Interviewer: The target is a STAS domain-containing protein from Polaromonas sp.: MTEAMTNAAPEALIFPDTVTHNEASGCLDLLRSGAQSWQGNDVRIDASALNKFDSSALAVLLQIKREVQSLGKNLTILGLPKQLQELANLYGIQSVLEN

The starting antibody Fv, numbered sequentially along each chain, is: VH: QVQLVQSGAEVKKPGSSVKVSCKASGGSISDLDISWVRQAPGQGLEWMGWIFTLLGLTNYAQKFQGRVIITADESSNTAYMELNSLKSEDTAVYYCAKELHEEVDDGGSLPGLGLDIWGQGTMVTVSS VL: DIVLTQTPLSLPVSLGDQASISCRSSQSLLNSNGENLLHWYLQKPGQSPKLLIYKASERASGVPDRFSGSGSGTDFTLKISRVEAEDLGVYFCSQIRVGAIMTFGAGTKLELK

Predicted starting complex, target first:
């Protein structure tokens, strides 16, 4: 079980500190499991630990947003690094990641 | 090293469509962000749109919205640009090009740093 | 859309001359890292464009050191210290900063007098 799956005390799922194309599938699986078992309608993901990434991190965030919405829940993403927000803006998807 | 090889020249009638292919080698198309840029004879470069291939996300220049469809096919390692309702003004060389990416880490550069690898271009001529 | 204005549109030179090409952006091209997302391309006659300079000042692989880029924010310059025959062609600046919309300058043709 990854750190995102051990969030019983914290009120957020933890986005890993490294998400490139090598880690993207595993990160998505982790967040998917956490979202499916999440108690309540407002899933929260804390991305403040993320410090190494490529565009795959955006792909993961977009996909988990779709999956959370398909569960009838809302997603809030906390602590996005400034560089990831710039990357989202570059791809024209910053508003999609905002609540 | 990634290379992009485009389909051959085409002659089209007004009102028809064209679909230009862009095959990647030396890397997977799913790892690339591909832009399409055209150049009419004697003119400058005009960006048409791009595809973020991992998720199939596209963004198009407003001028081409509704007429252009950009896709990628992982199984053939090929990106495509389809332009519909062709007019004589669409006569141009069409290029695919990939964006230069660097990983972002503590203090690293942001990705999307220009178009570093270009296909050879595909001449599309639209005439009666 | 961000407008890139290049000057001059045509630059006649003799081989061995210094050359200077300007690109002005309608908005700042600085990112949150302090990097300028302004890129330069050379298109030689009959060829695809080739990336020359990225992030305003970084030479792409294989680009000779007689090419240099400078500037920040809205005003950018490409310089060629000694023009060679292989440098002739059209120079374009480009940006992709807001909303994933790329734009190009109109081009500067470097040609022999």
């Amino acid at each position: 079980m990854t750190e995102a799956m051990t969030n019983a005390a914290p009120e957020a799922l933890i986005f890993p500190d490294t998400v490139t194309h090598n880690e993207a599938s595993g990160c998505l699986d982790l967040l998917r499991s956490g979202a499916q078992s999440w108690q309540g309608n407002d899933v929260r993901i804390d991305a403040s630990a993320l410090n190494k990434f490529d565009s795959s991190a955006l792909a993961v965030l977009l996909q988990i947003k779709r999956e959370v919405q398909s569960l009838g829940k809302n997603l809030t993403i906390l602590g996005l690094p400034k560089q990831l927000q710039e990357l989202a803006n570059l791809y024209g998807i910053q508003s999609v990641l905002e609540n | 090293q990634v290379q992009l090889v485009q389909s051959g020249a085409e002659v089209k009638k007004p009102g028809s469509s064209v679909k230009v292919s862009c095959k990647a080698s030396g890397g997977s198309i799913s790892d690339l962000d591909i832009s399409w840029v055209r150049q009419a004879p004697g003119q400058g470069l005009e960006w048409m749109g791009w595809i973020f291939t991992l998720l199939g996300l596209t963004n198009y220049a407003q001028k081409f919205q509704g007429r252009v469809i950009i896709t990628a096919d992982e199984s053939s390692n090929t990106a495509y640009m389809e332009l519909n309702s062709l007019k004589s003004e669409d006569t141009a060389v069409y290029y695919c090009a990939k964006e230069l990416h660097e990983e972002v880490d503590d203090g690293g550069s942001l990705p999307g740093l220009g178009l570093d690898i270009w296909g050879q271009g595909t001449m599309v001529t639209v005439s009666s | 859309d961000i407008v890139l204005t290049q000057t001059p549109l045509s630059l006649p030179v003799s081989l061995g001359d210094q050359a200077s090409i300007s690109c002005r952006s309608s908005q700042s091209l600085l990112n949150s890292n302090g990097e300028n997302l302004l890129h330069w391309y050379l298109q030689k006659p009959g060829q695809s464009p080739k990336l020359l300079i990225y992030k305003a000042s970084e030479r792409a692989s294989g680009v000779p050191d007689r090419f240099s880029g400078s500037g920040s924010g809205t005003d950018f310059t490409l310089k060629i210290s000694r023009v060679e025959a292989e440098d002739l062609g059209v120079y374009f600046c480009s940006q992709i900063r807001v909303g994933a919309i790329m734009t190009f300058g109109a081009g500067t043709k470097l040609e022999l007098k």

Designer: Every structure and outcome here is a computed prediction, with nothing measured at the bench.

Interviewer: The first trial changes VH aspartate 106 to asparagine, VH glycine 108 to serine and VL valine 98 to serine. What do the original residues touch?

Designer: On the target, they respectively make a backbone hydrogen bond with Asn51, make another with Gln83, and graze Asn89. The variant is expected to be a stronger binder and becomes the parent, the design to beat. Both new VH residues hydrogen-bond to target Asn51, and VH Ser108 also to the Phe53 backbone. Small polar side chains probably suit this loop's exposed backbone.

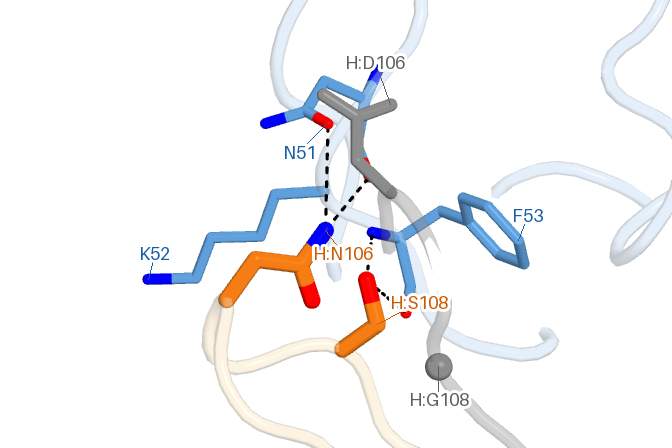
VH aspartate 106 to asparagine and glycine 108 to serine near target Asn51, Lys52 and Phe53, with the old binder laid onto the new pose (old side chains gray, new orange, target blue). The close-ups each come from a single predicted structure, whose polar contacts are dashed; some don't hold up in repeat predictions, and the text doesn't count them.

Interviewer: What about VH glycine 107 to arginine with VH serine 108 to tyrosine?

Designer: The glycine brushes target Lys52, while the serine holds that loop's backbone. Predicted binding is about the same, so the parent stays. The arginine bonds to target Asn51 and Phe53, and the tyrosine to Gln83, but the serine's bonds and VH Asn106's bond to the Asn51 backbone disappear. It looks like an even trade.

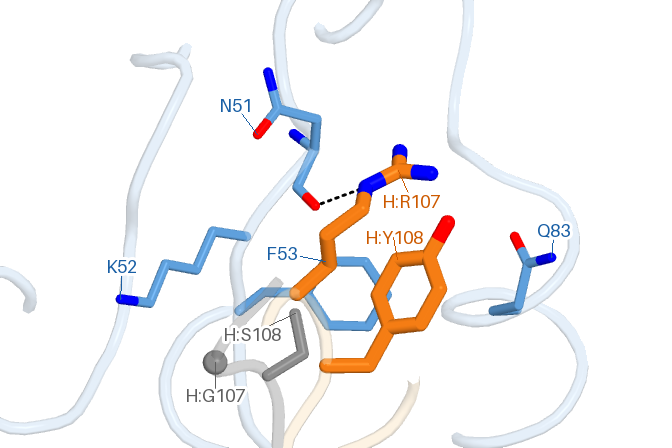
VH glycine 107 to arginine and serine 108 to tyrosine, with target Asn51, Lys52, Phe53 and Gln83.

Interviewer: And VH glycine 112 to valine with VL methionine 102 to isoleucine?

Designer: The glycine skims target Leu90, and the methionine has no lasting contact. Again, expected binding hardly changes. Neither replacement engages the target, and nearby gains and losses seem to cancel.

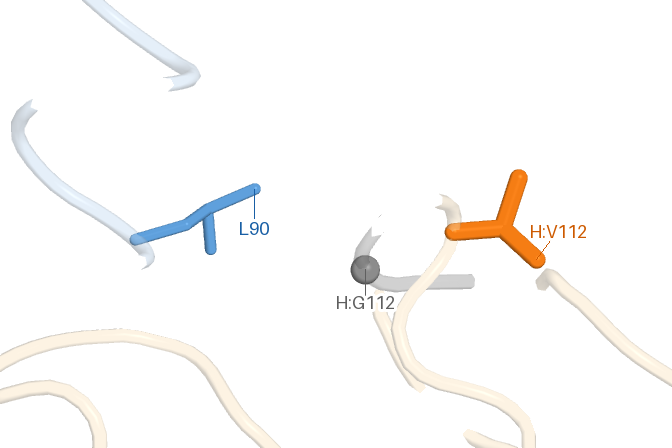
VH glycine 112 to valine, with target Leu90.

Interviewer: Next come VH leucine 110 to tyrosine and VH proline 111 to valine.

Designer: The leucine rests against target Phe53, the proline against Leu87 and Tyr91. This is expected to be a weaker binder. Its placement is too uncertain to read contacts from, though losing proline's rigidity might unsettle CDR-H3.

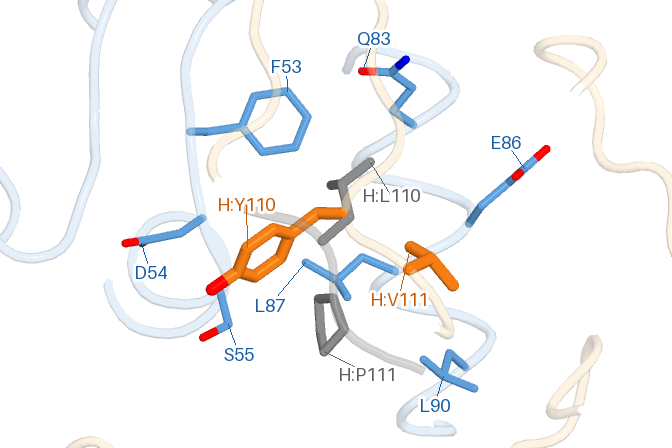
VH leucine 110 to tyrosine and proline 111 to valine, with target residues including Phe53 and Leu87.

Interviewer: Suppose we take VH proline 111 to leucine, VL asparagine 31 to histidine and VL arginine 97 to lysine?

Designer: Besides the proline's contacts, the asparagine meets target Glu86 and the arginine grazes Asn89. A weaker binder is expected, again without a dependable pose. Proline loss is common to both trials, making it a suspect, but it is never tested alone.

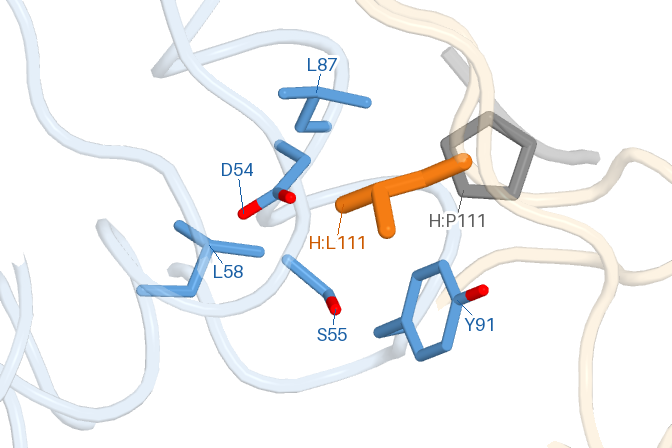
VH proline 111 to leucine, with target residues including Leu87 and Tyr91.

Interviewer: How about VH serine 109 to threonine and VL asparagine 31 to lysine?

Designer: The serine pairs backbone to backbone with target Phe53, and the asparagine lies against Glu86. The prediction is essentially unchanged. Threonine keeps the pairing, which needs no particular side chain, and lysine only skims Glu86 despite their opposite charges.

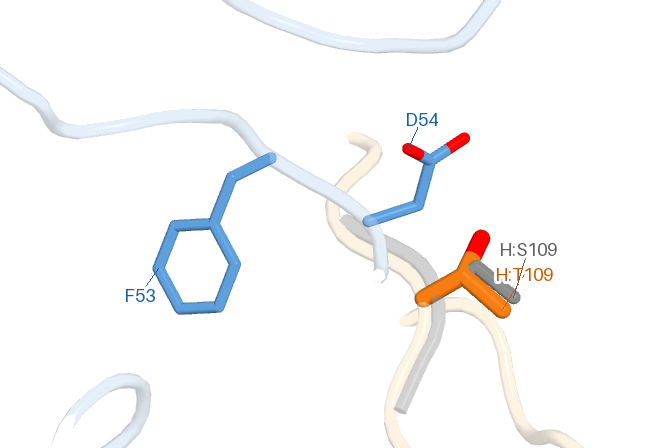
VH serine 109 to threonine, with target Phe53 and Asp54.

Interviewer: Now VH leucine 55 to methionine, VL serine 32 to lysine and VL asparagine 33 to tyrosine?

Designer: The leucine contacts target Ala59 and Leu62, the serine hydrogen-bonds to Glu86, and the asparagine meets Lys82. The result is expected to be a weaker binder. Methionine and tyrosine broaden their contacts, but the new lysine merely brushes target Gln94. Losing the Glu86 bonds may outweigh the added packing.

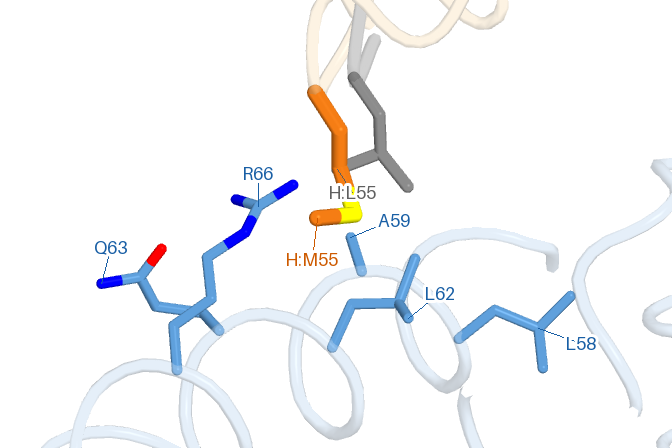
VH leucine 55 to methionine, with target residues including Leu58, Ala59 and Leu62.

Interviewer: What happens with VH leucine 100 to alanine and VL arginine 97 to serine?

Designer: The leucine makes no persistent contact, and the arginine just reaches target Asn89. This is expected to be a much stronger binder, and both substitutions carry forward. Neither new residue touches much, but VL Ser98 and Gly99 gain hydrogen bonds to the target backbone at Asn89 and Leu90. Removing bulk may let CDR-L3 settle closer.

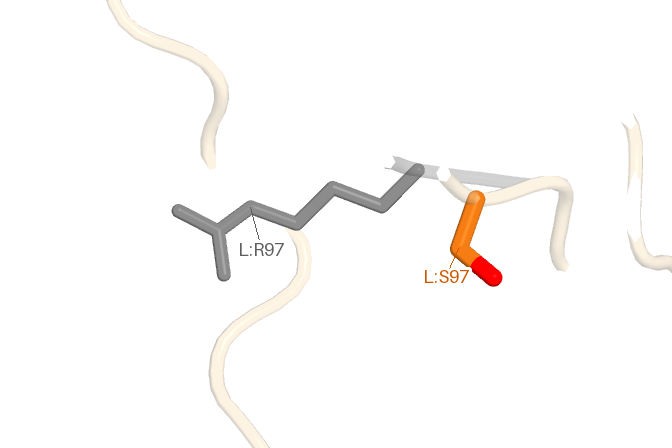
VL arginine 97 to serine, with no target residue near enough to draw.

Interviewer: Then VH leucine 55 to phenylalanine, VL serine 32 to tyrosine and VL leucine 37 to phenylalanine?

Designer: The VH leucine now sits among target Leu58, Ala59, Leu62 and Tyr91. The serine bonds to Glu86, and the VL leucine grazes Leu90. A far weaker binder is expected. VH Phe55 shifts toward target Leu28, Val60 and Gln63, suggesting it does not fit leucine's niche. The VL rings make contacts, but the Glu86 hydrogen bond is gone.

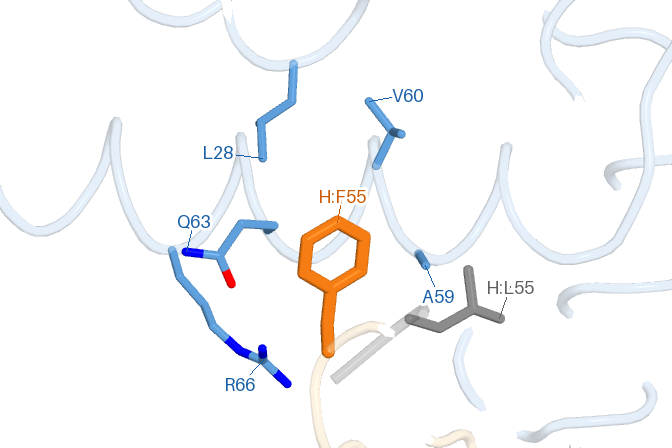
VH leucine 55 to phenylalanine near target Leu28, Ala59, Val60 and Gln63, with the old binder laid onto the new pose.

Interviewer: And VH serine 109 to glutamate with VL isoleucine 96 to glutamine?

Designer: The serine pairs with the backbone of target Phe53, and the isoleucine leans on Leu90. The pair is expected to make a weaker binder. Both contacts survive, but CDR-L3 loses its newly gained hydrogen bonds. Polar glutamine may be a poorer partner for a leucine, though the glutamate could also contribute.

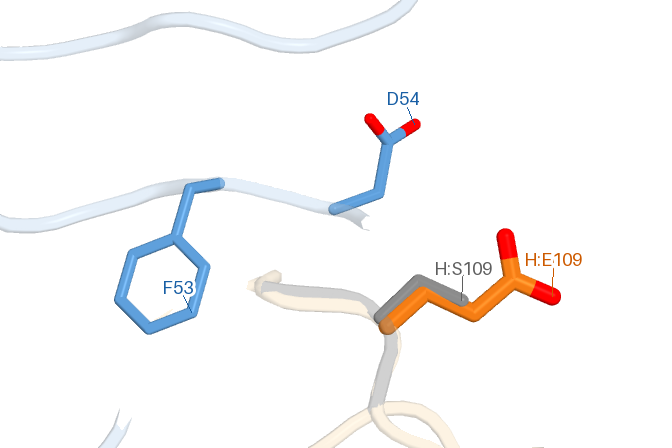
VH serine 109 to glutamate, with target Phe53 and Asp54.

Interviewer: What if VH leucine 55 to methionine comes with VL serine 32 to aspartate?

Designer: The leucine fills its hydrophobic niche, and the serine bonds to target Glu86. We expect a weaker binder. Methionine keeps the same neighbors, whereas aspartate, despite a backbone bond to target Lys82, puts negative charge beside Glu86. Repulsion is a plausible cause.

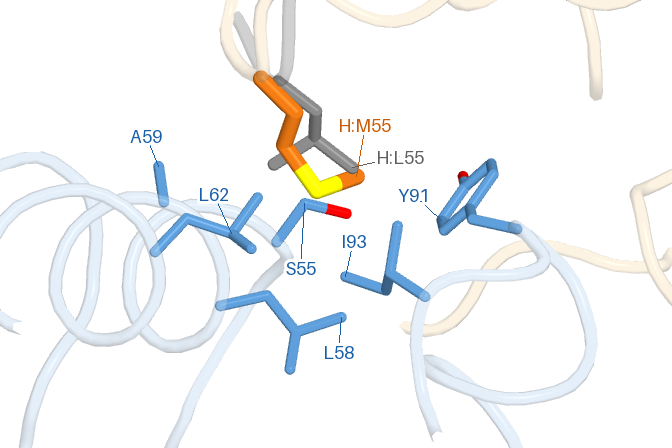
VH leucine 55 to methionine, with target residues including Leu58, Ala59, Leu62 and Tyr91.

Interviewer: Consider VH glycine 107 to serine, VL serine 32 to arginine and VL leucine 37 to tyrosine.

Designer: The glycine and leucine lightly touch target Lys52 and Leu90, respectively, and the serine holds Glu86. This too is expected to be a weaker binder. Arginine forms a salt bridge with Glu86 and tyrosine rests on Leu90, but VH Asn106 and Ser108 lose their hydrogen bonds to target Asn51. That loss may outweigh the charge pairing.

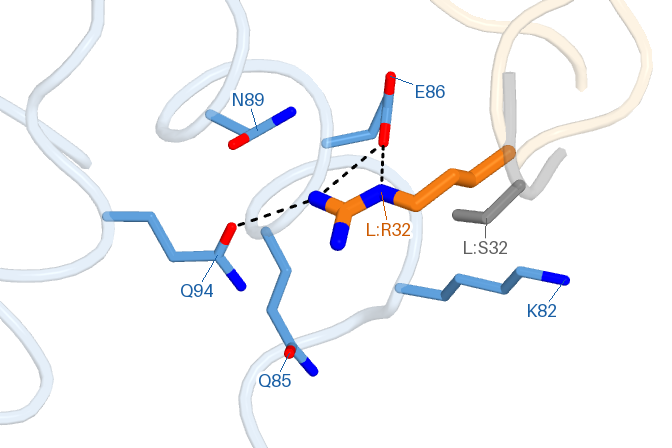
VL serine 32 to arginine, with target residues including Glu86, Asn89 and Gln94.

Interviewer: What of VH phenylalanine 52 to proline and VL serine 32 to alanine?

Designer: The ring contacts target Ser55 and Tyr91, and the serine bonds to Glu86. The expectation is a weaker binder. Proline keeps only Tyr91, alanine touches Glu86 without a hydrogen bond, and CDR-L3 loses bonds to target Asn89 and Leu90. Either substitution could be responsible.

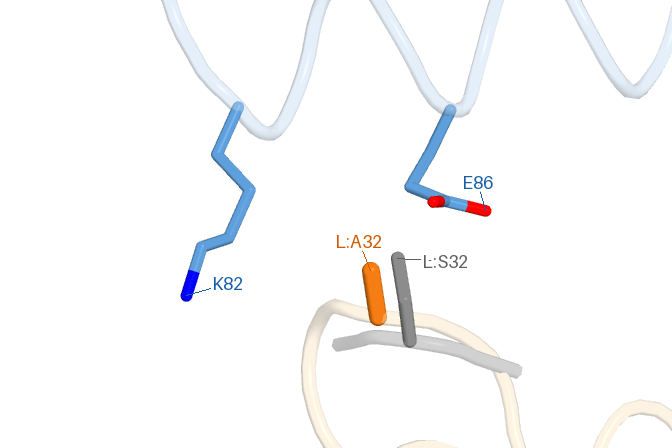
VL serine 32 to alanine, with target Lys82 and Glu86.

Interviewer: And VH phenylalanine 52 to tyrosine with VL asparagine 33 to leucine?

Designer: The ring lies against target Ser55 and Tyr91, the asparagine against Lys82 and Glu86. Expected to be a stronger binder, this becomes the parent. Tyrosine keeps the ring contacts and adds a hydrogen bond to Ser55. Leucine also reaches target Gln83, probably lying along the carbon stretches of these polar side chains.

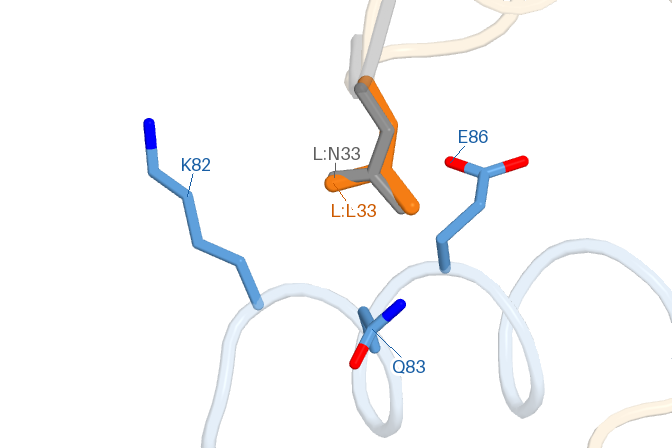
VL asparagine 33 to leucine, with target Lys82, Gln83 and Glu86.

Interviewer: What about VH tyrosine 52 to phenylalanine with VL isoleucine 96 to glycine?

Designer: The tyrosine has that Ser55 bond, and the isoleucine covers target Leu90. A much weaker binder is expected. The Ser55 bond goes, glycine leaves Leu90, and CDR-L3 loses hydrogen bonds, as it does with glutamine there. The isoleucine may brace that loop, though the reversal at VH 52 could share the cost.

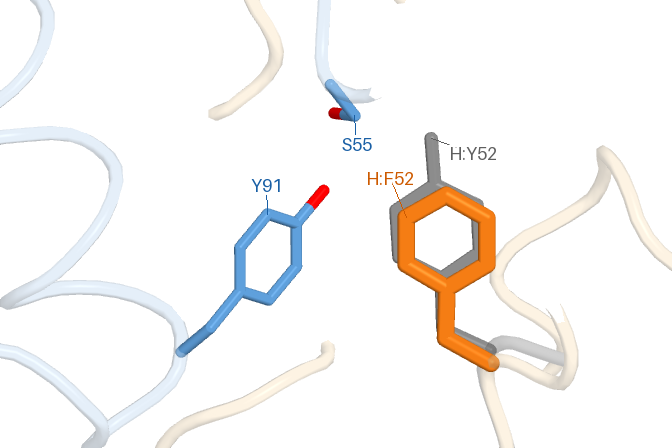
VH tyrosine 52 to phenylalanine, with target Ser55 and Tyr91.

Interviewer: Next are VH aspartate 33 to proline and VH leucine 113 to glycine.

Designer: The aspartate hydrogen-bonds to target Tyr91, and the leucine has no stable contact. The variant is expected to be a stronger binder and takes over as parent. Proline nestles against Tyr91, as does VL Ala100, while the glycine stays clear of the target. A nonpolar neighbor may suit that ring, or trimming the leucine may ease crowding.

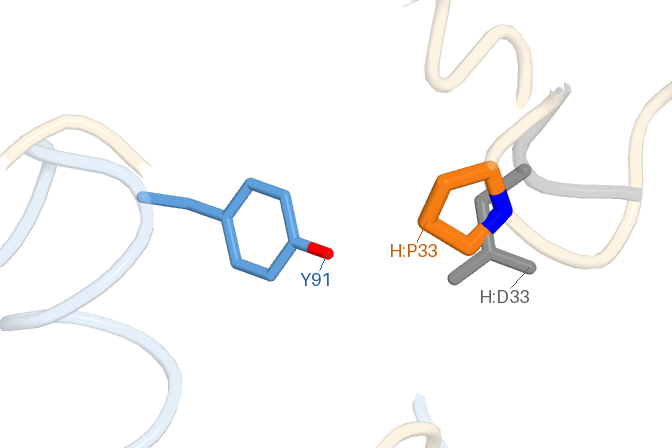
VH aspartate 33 to proline, with target Tyr91.

Interviewer: And VH leucine 54 to tyrosine with VH leucine 110 to valine?

Designer: The first leucine touches target Ser55 and Ala59, and the second spans Phe53, Asp54, Gln83 and Leu84. This is expected to be a weaker binder. Tyrosine moves to bond with target His21, VH Leu55 loses Leu62, and the shorter valine retains only Phe53. Both leucines appear to fit better.

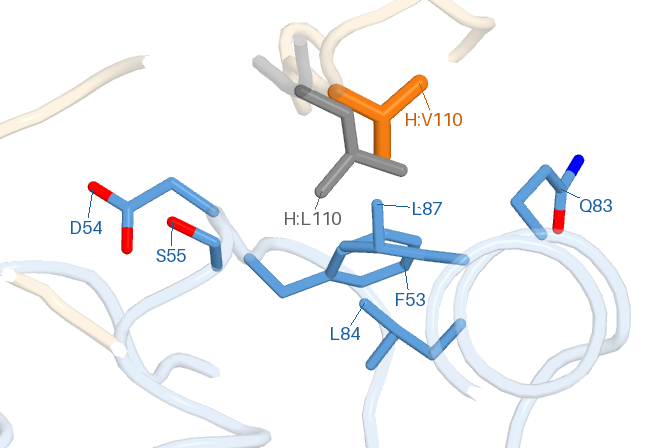
VH leucine 110 to valine, with target residues including Phe53, Asp54, Gln83 and Leu84.

Interviewer: Which design comes out best overall?

Designer: The parent with VH Pro33, Tyr52, Ala100, Asn106, Ser108 and Gly113, and VL Leu33, Ser97 and Ser98. It has a confidently predicted interface and is expected to be a far stronger binder than the start: VH: QVQLVQSGAEVKKPGSSVKVSCKASGGSISDLPISWVRQAPGQGLEWMGWIYTLLGLTNYAQKFQGRVIITADESSNTAYMELNSLKSEDTAVYYCAKEAHEEVDNGSSLPGGGLDIWGQGTMVTVSS VL: DIVLTQTPLSLPVSLGDQASISCRSSQSLLNSLGENLLHWYLQKPGQSPKLLIYKASERASGVPDRFSGSGSGTDFTLKISRVEAEDLGVYFCSQISSGAIMTFGAGTKLELK

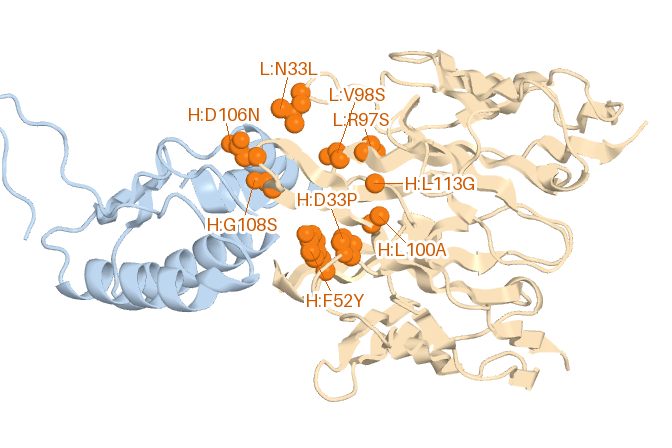
The whole final complex, target pale blue and binder pale orange, with side chains that differ from the start as orange spheres.

Interviewer: So what does this target want?

Designer: The predictions favor nonpolar cover for its helices: VH Leu54 and Leu55 around target Ala59 and Leu62, VH Pro111 on Leu87, VL Ile96 on Leu90, and the rings of VH Pro33, Trp50 and Tyr52 around Tyr91. VH Leu110 bridges target Phe53 and Leu84, and VL Leu33 lies along Lys82 and Gln83.

Around those, they favor well-placed hydrogen bonds: VH Asn106, Ser108 and Ser109 to the target loop from Asn51 to Phe53, VH Tyr52 to Ser55, VL Ser32 to Glu86, and the CDR-L3 backbone to Leu90. Small residues are favored at VH 100, VH 113 and VL 97, which make little direct contact.

They argue against replacing VH Pro111 or VL Ile96, resizing the contacting VH leucines, and exchanging VL Ser32, whether for bulk, charge or alanine. Since every trial combines substitutions, each single-position preference remains an inference.